User: The target is a bacterial cyclic nucleotide-binding domain-containing protein: MQTVARYLPDHPFLAGLDPAATELLAGCAVAVHRRADEFLFREGAPASHFYLLRHGRVAIESRTPGGAIVLDTVEDGEVTGWSWVVPPYRWTFDGRAITDVTAVALDAACLRAHCQDDPRLGHDLMTRFVRLMNQRLQSARVRLIDMYGGGRHG

The starting minibinder is: SIAELYRKLLEIFIYAYELYIKVSYILANGDKPGVEEAIEQLLELDEEASELMEEVEEEEEEEEEQ

Predicted complex (target, then binder):
């Protein structure tokens, strides 16, 4: 069994984080493995973890009467599970492994407690989250503009 | 406080992201009637986010000067 602490610092989301802070986060972390078609999280369930993907791909899906639809994907070295940050703290979508996935799951309650005890850590992580979600938002915006513009310029 | 501003900004980014990926699916599947209204909502969210980013920058400059 490998310790999460050994490879947690190498994840891009945590690049540059102080080693002492990384050790604290490792205390909130567990290694996770999912086979293809298994779920990391299910829509509507309590959002209890934040996932740092080490390897594999995850589909962000919405369930419809006609079946599940894939809205976006999360790739190697990216993160998912952002719903724990905002009310009502429940998963908005399903997160389904497209391939075999290895990830680190950070317990949300543990993470929240450390951020309350160490406001500098809390600020650093919040800043990283803002950058992450801004990047995902801009990518989604570009895709929408391309679809809309392509239909109009076509 | 700076922490509250960052929290508000993150909430807006998450909500907007989730709306963008839903709207993109709808558009790709040919359903146009609701898309323009959704795009207007997204533009309003983008403007609100820009205003909050400005507030964050101002708040951070003030804290660094202390």
């Amino acid at each position: 069994m490998q310790t999460v602490a050994r490879y947690l610092p190498d994840h891009p989301f945590l690049a540059g984080l102080d080693p002492a802070a990384t050790e604290l986060l490792a205390g909130c972390a567990v290694a996770v493995h999912r086979r293809a078609d298994e779920f990391l999280f299910r829509e509507g369930a309590p959002a209890s973890h934040f996932y740092l993907l080490r390897h594999g791909r995850v589909a962000i899906e919405s369930r419809t009467p006609g079946g599940a639809i894939v809205l976006d994907t999360v790739e190697d070295g990216e993160v998912t599970g952002w719903s724990w940050v905002v009310p009502p703290y429940r998963w908005t979508f399903d997160g389904r492994a497209i391939t075999d996935v290895t990830a680190v799951a950070l317990d949300a309650a543990c993470l929240r407690a450390h951020c309350q005890d160490d406001p500098r850590l809390g600020h650093d992580l919040m800043t990283r989250f803002v950058r992450l979600m801004n990047q995902r938002l801009q990518s989604a915006r570009v895709r929408l503009i391309d679809m809309y513009g392509g239909g109009r310029h076509g | 406080s700076i922490a509250e501003l960052y929290r508000k900004l993150l909430e807006i980014f998450i909500y907007a992201y989730e709306l963008y990926i839903k709207v993109s699916y709808i558009l790709a599947n040919g359903d146009k009637p609701g898309v323009e209204e959704a795009i207007e909502q997204l533009l309003e969210l983008d403007e609100e986010a820009s205003e909050l980013m400005e507030e964050v920058e101002e708040e951070e400059e003030e804290e660094e000067e202390q």

Where do they meet?

Model: The binder's first helix lies along a target helix bearing M126, V130, M133, L137 and L144, and also meets the target's W82, V85, V86 and F93. Its second helix reaches target R141 and Y148. Every structure and effect on binding here comes from a prediction, not a measurement.

User: Would F13M+Y20V+E60Q strengthen the binder's grip?

Model: No, the predicted grip weakens. Both aromatic replacements lose touch with target L137, and the unchanged E18 loses its hydrogen bond to target W82. The individual effects can't be separated.

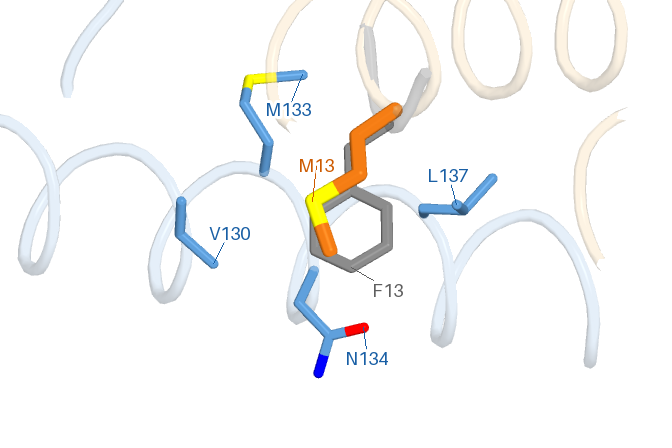
F13M near target V130, M133, N134 and L137, with the old side chain gray, the new one orange and target residues blue. In every panel, a dashed line is a polar contact in that particular model; the text follows the consensus of the predictions, so the two can differ.

User: Does the L27E+L42H mutant hold on as well as the parent?

Model: No, it is expected to hold less well. L27 rests against target Y148, which glutamate only grazes, and H42 gives up a faint contact with target L144. Polar groups may serve this greasy patch poorly, though little contact is lost.

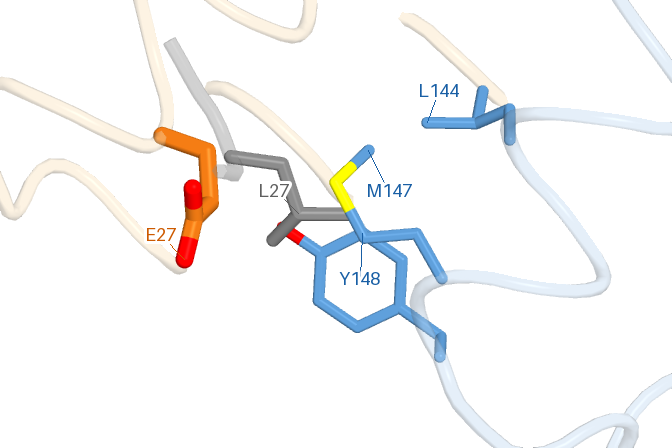
L27E beside target L144, M147 and Y148.

User: Say whether V23D+D46L+E60K raises binding.

Model: It doesn't; predicted binding falls sharply, and the binder can't be placed reliably. V23D puts a charge where valine meets target L144, and D46L removes the salt bridge to target R141. Either could contribute.

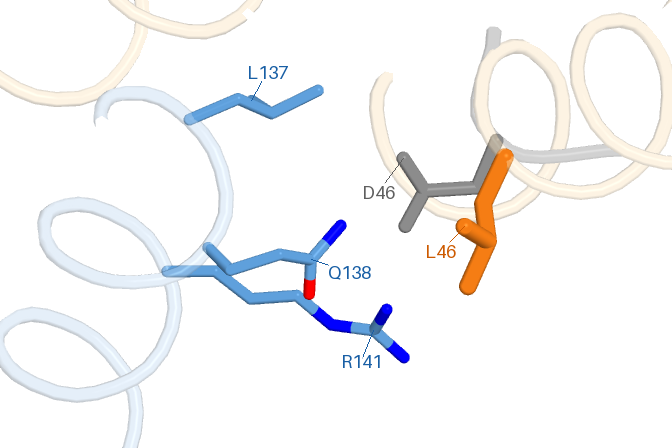
D46L, laid onto the parent's pose, near target L137, Q138 and R141.

User: Would K22Q+A28L+E60I tighten the grip?

Model: No, it loosens in the prediction. Q22 keeps lysine's contact with target F93, L28 reaches further onto target M147, and position 60 loses only a glancing touch with target H123. These contacts don't explain the decline.

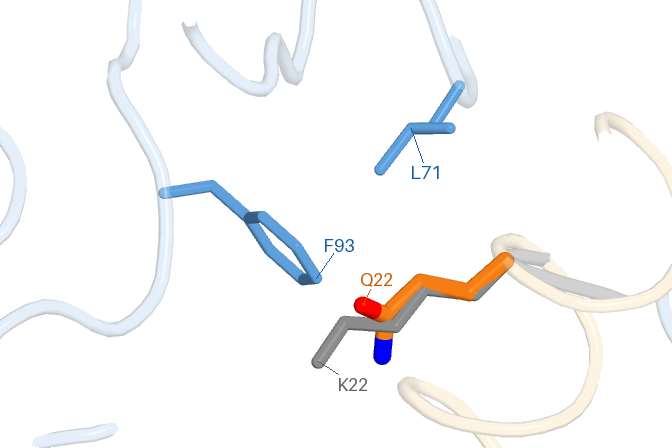
K22Q beside target L71 and F93.

User: Does L9H+Y17W hold on as well as the parent?

Model: No, it is predicted to hold far less well, with no dependable binding arrangement. The parent's Y17 sits among target W82, M133, L137 and A140 and hydrogen-bonds to D72 and R136. Tryptophan is bulkier and lacks the hydroxyl, while histidine brings polarity to where L9 meets target V130.

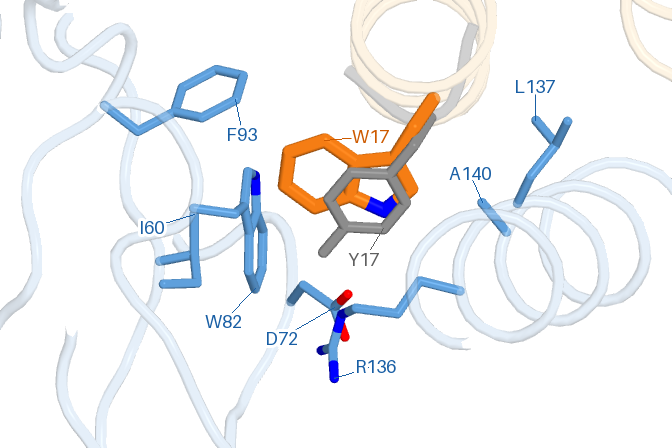
Y17W among target I60, D72, W82, F93, R136, L137 and A140.

User: Say whether L10F+Y17L+L27Y raises binding.

Model: It doesn't; computed binding drops steeply, leaving the binder's placement uncertain. L10 fits among target V85, M126, F129, V130 and M133, where a ring may be too large. Leucine at 17 also can't make tyrosine's hydrogen bonds.

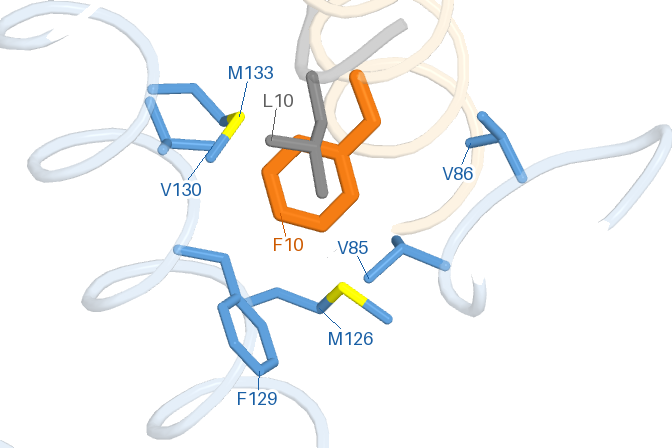
L10F among target V85, V86, M126, F129, V130 and M133.

User: Would E18F+I21M+E60Y strengthen the grip?

Model: No, it is predicted to weaken greatly. F18 still touches target T92 and F93 but forfeits the hydrogen bonds to W82 and T92. M21 trades target D72 for I60, and Y17 loses its bond to target R136. Y60's added contact with target H123 apparently can't compensate.

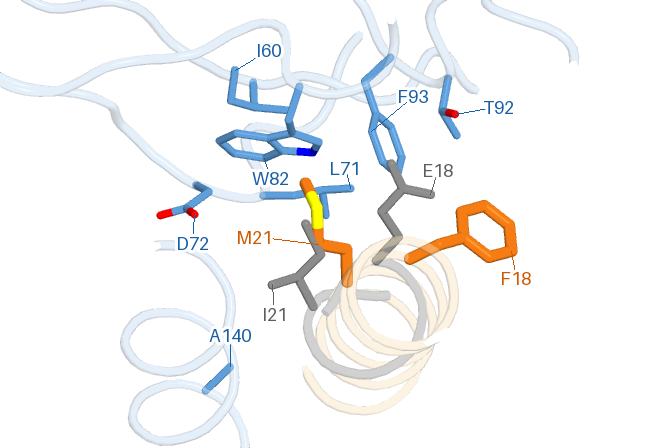
I21M and E18F near target I60, L71, D72, W82, T92, F93 and A140.

User: Does Y20M+V23L+Y25I hold on as well as the parent?

Model: Yes, about as well in the prediction. L23 keeps target L144, I25 keeps target I69 and L71, and M20 retains its neighbors except L144, so neither tyrosine ring seems essential. D46's salt bridge to target R141 disappears without evident cost.

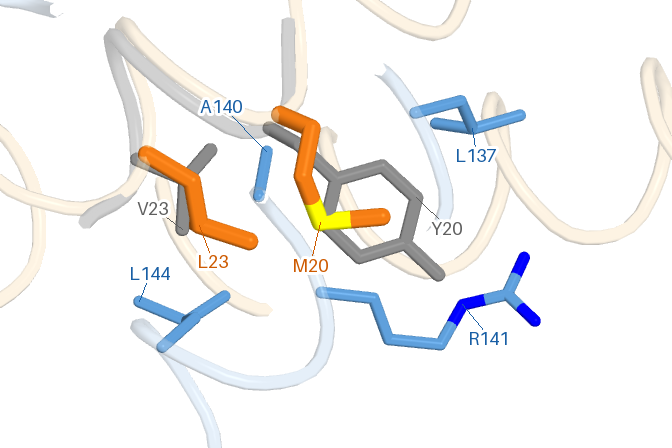
Y20M and V23L beside target L137, A140, R141 and L144.

User: Say whether Y6L+E11Q+F13L raises binding.

Model: It does in the prediction, and this mutant becomes the parent. L6 stays against target H123 and M126, L13 against V130, M133 and N134, and Q11 against V86. Binder E60 gains a hydrogen bond to target H123. The leucines touch less than the rings did, so a better fit or the loss of charge beside nonpolar V86 may be responsible.

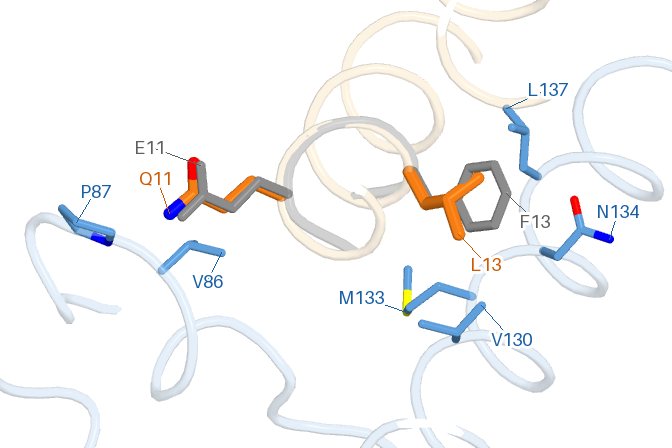
F13L and E11Q near target V86, P87, V130, M133, N134 and L137.

User: Would L9K+L13R+Y17F strengthen the grip?

Model: No, the predicted grip is far weaker, and no trustworthy complex emerges. Positive charges replace the leucines covering target V130, and phenylalanine lacks the hydroxyl that bonds to target D72 and R136. Both are plausible costs.

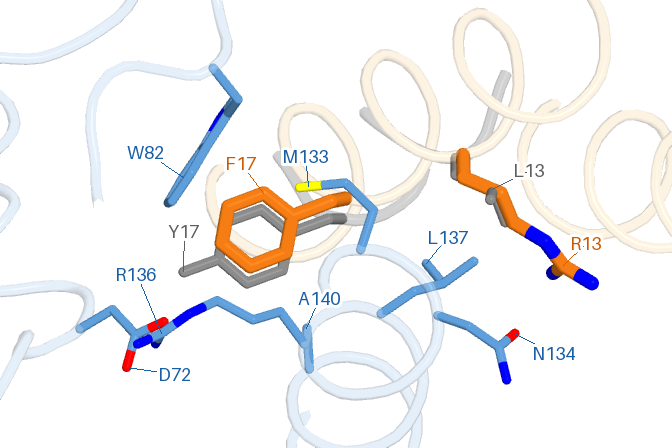
Y17F and L13R near target D72, W82, M133, N134, R136, L137 and A140.

User: Does L9H+I14N+E60Y hold on as well as the parent?

Model: No, it is expected to hold much less well, and its position is unresolved. I14 nestles against target W82, V86 and M133, where asparagine would probably bury an unpartnered amide. Position 9 again turns polar, and glutamate's bond to target H123 goes.

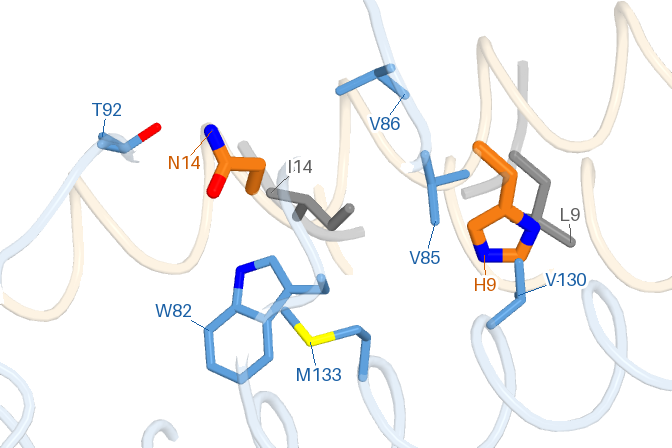
I14N and L9H near target W82, V85, V86, T92, V130 and M133.

User: Say whether Q11L+D46I raises binding.

Model: It doesn't; it lowers predicted binding greatly. L11 still touches target V86, while I46 exchanges the R141 salt bridge for nonpolar contact with target L137 and R141. Y17 also slips off target L137 and A140. Since the bridge vanishes harmlessly in Y20M+V23L+Y25I, this wider disturbance may matter more.

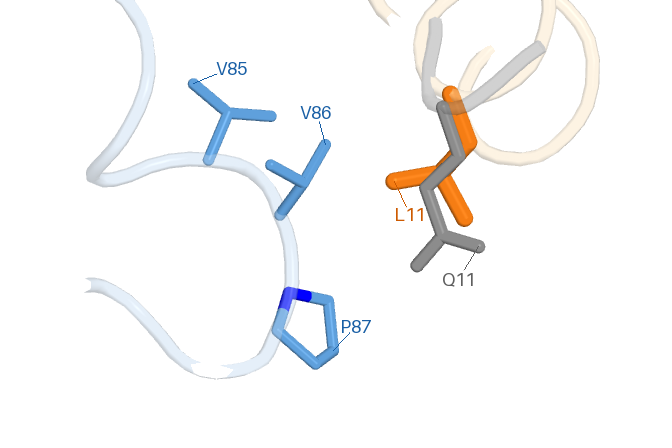
Q11L beside target V85, V86 and P87.

User: Would R7F+Y20T+L27N strengthen the grip?

Model: Yes, it strengthens predicted binding and becomes the parent. R7 only brushes target M126, whereas F7 lies against both V85 and M126, a natural setting for a hydrophobic ring. Q11 gains a hydrogen bond to the backbone of target V85, and E18 one to target S83. These gains may outweigh T20 keeping only target A140 and L144, and N27 trading L144 and Y148 for M147.

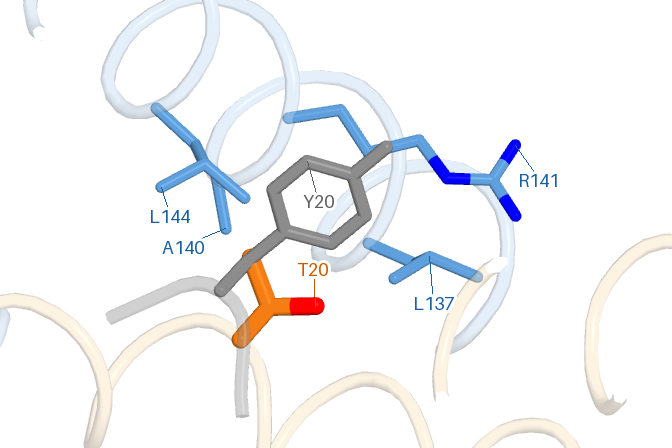
Y20T beside target L137, A140, R141 and L144.

User: Does A16E+I21L+E60D hold on as well as the parent?

Model: Yes, predicted binding is about level, so the parent stays. L21 keeps isoleucine's contacts with target L71, D72 and F93. E16 adds a salt bridge to target R141 and D60 a hydrogen bond to target H123, without net benefit.

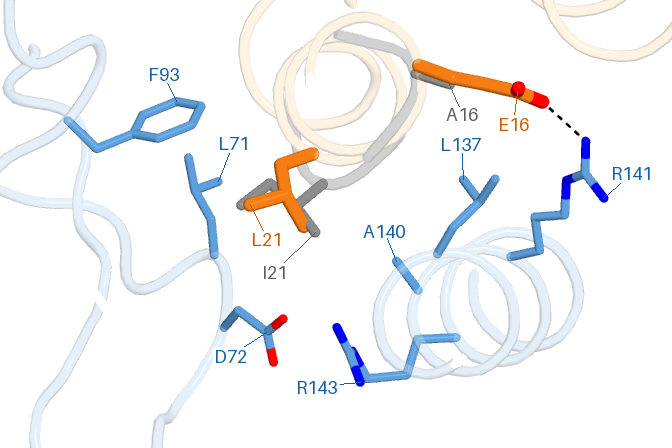
I21L and A16E near target L71, D72, F93, L137, A140, R141 and R143.

User: Say whether E18N+I39R raises binding.

Model: It doesn't; computed binding is roughly flat. N18 loses the hydrogen bonds to target W82, S83 and T92, R39 leaves target Y148, and Y17 loses its bond to target R136. New contacts, including L13 with target M133, may compensate. Losing E18's bonds therefore seems insufficient to explain the earlier E18F+I21M+E60Y result.

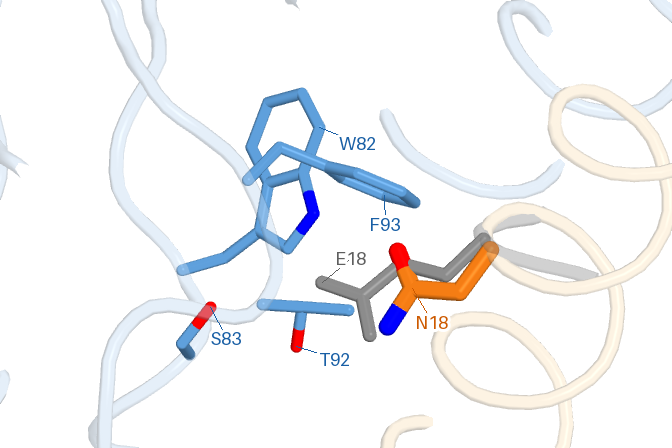
E18N beside target W82, S83, T92 and F93.

User: Would I14V+Y25K strengthen the grip?

Model: Yes, the predicted grip improves, and both mutations are kept. The smaller V14 still reaches target W82, V85, V86 and M133. K25 retains contact with target S62 and I69 and adds hydrogen bonds to S62 and the backbone of R63. Its long chain and amine plausibly suit that partly polar edge, though valine may help too.

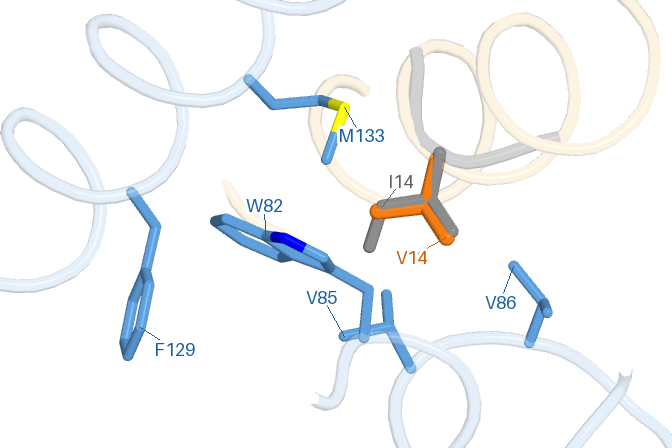
I14V among target W82, V85, V86, F129 and M133.

User: Which design is best overall?

Model: That mutant, which carries Y6L+R7F+E11Q+F13L+I14V+Y20T+Y25K+L27N. It has a confidently modelled interface and is predicted to bind far better than the start: SIAELLFKLLQILVYAYELTIKVSKINANGDKPGVEEAIEQLLELDEEASELMEEVEEEEEEEEEQ

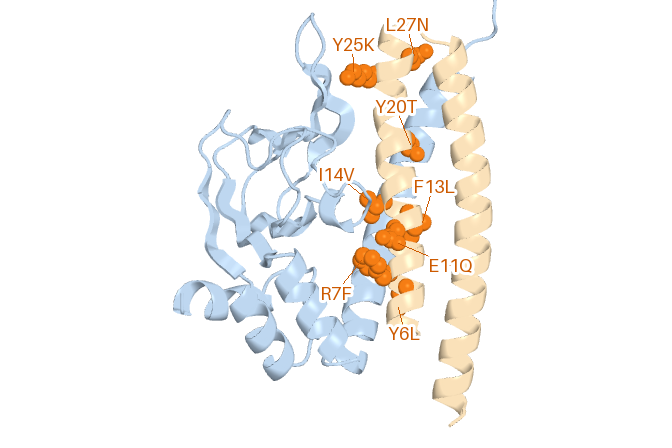
The final complex, with the target pale blue, the binder pale orange and side chains that differ from the start as orange spheres.

User: What does this target want from a binder?

Model: The predictions favor a helix with moderately sized aliphatic side chains at binder positions 6, 9, 10, 13 and 14, covering target V85, M126, V130 and M133. Phenylalanine at 7 extends that surface, and isoleucine or leucine suits 21. Tyrosine at 17 appears central, lying against target M133, L137 and A140 and hydrogen-bonding to D72; every mutant replacing it fares far worse.

Around this core, they favor polar side chains with partners: Q11 for the backbone of target V85, K25 for target S62 and R63, and D46 for target R141. Positions 18 and 20 accept smaller residues, and extra polar bonds don't guarantee a predicted gain.

They disfavor polar or charged residues at 9, 13 and 14, a charge at 23, rings at 10 and 18, and hydrophobic replacements at 46. Because the mutations always come in groups, each of these preferences is an inference.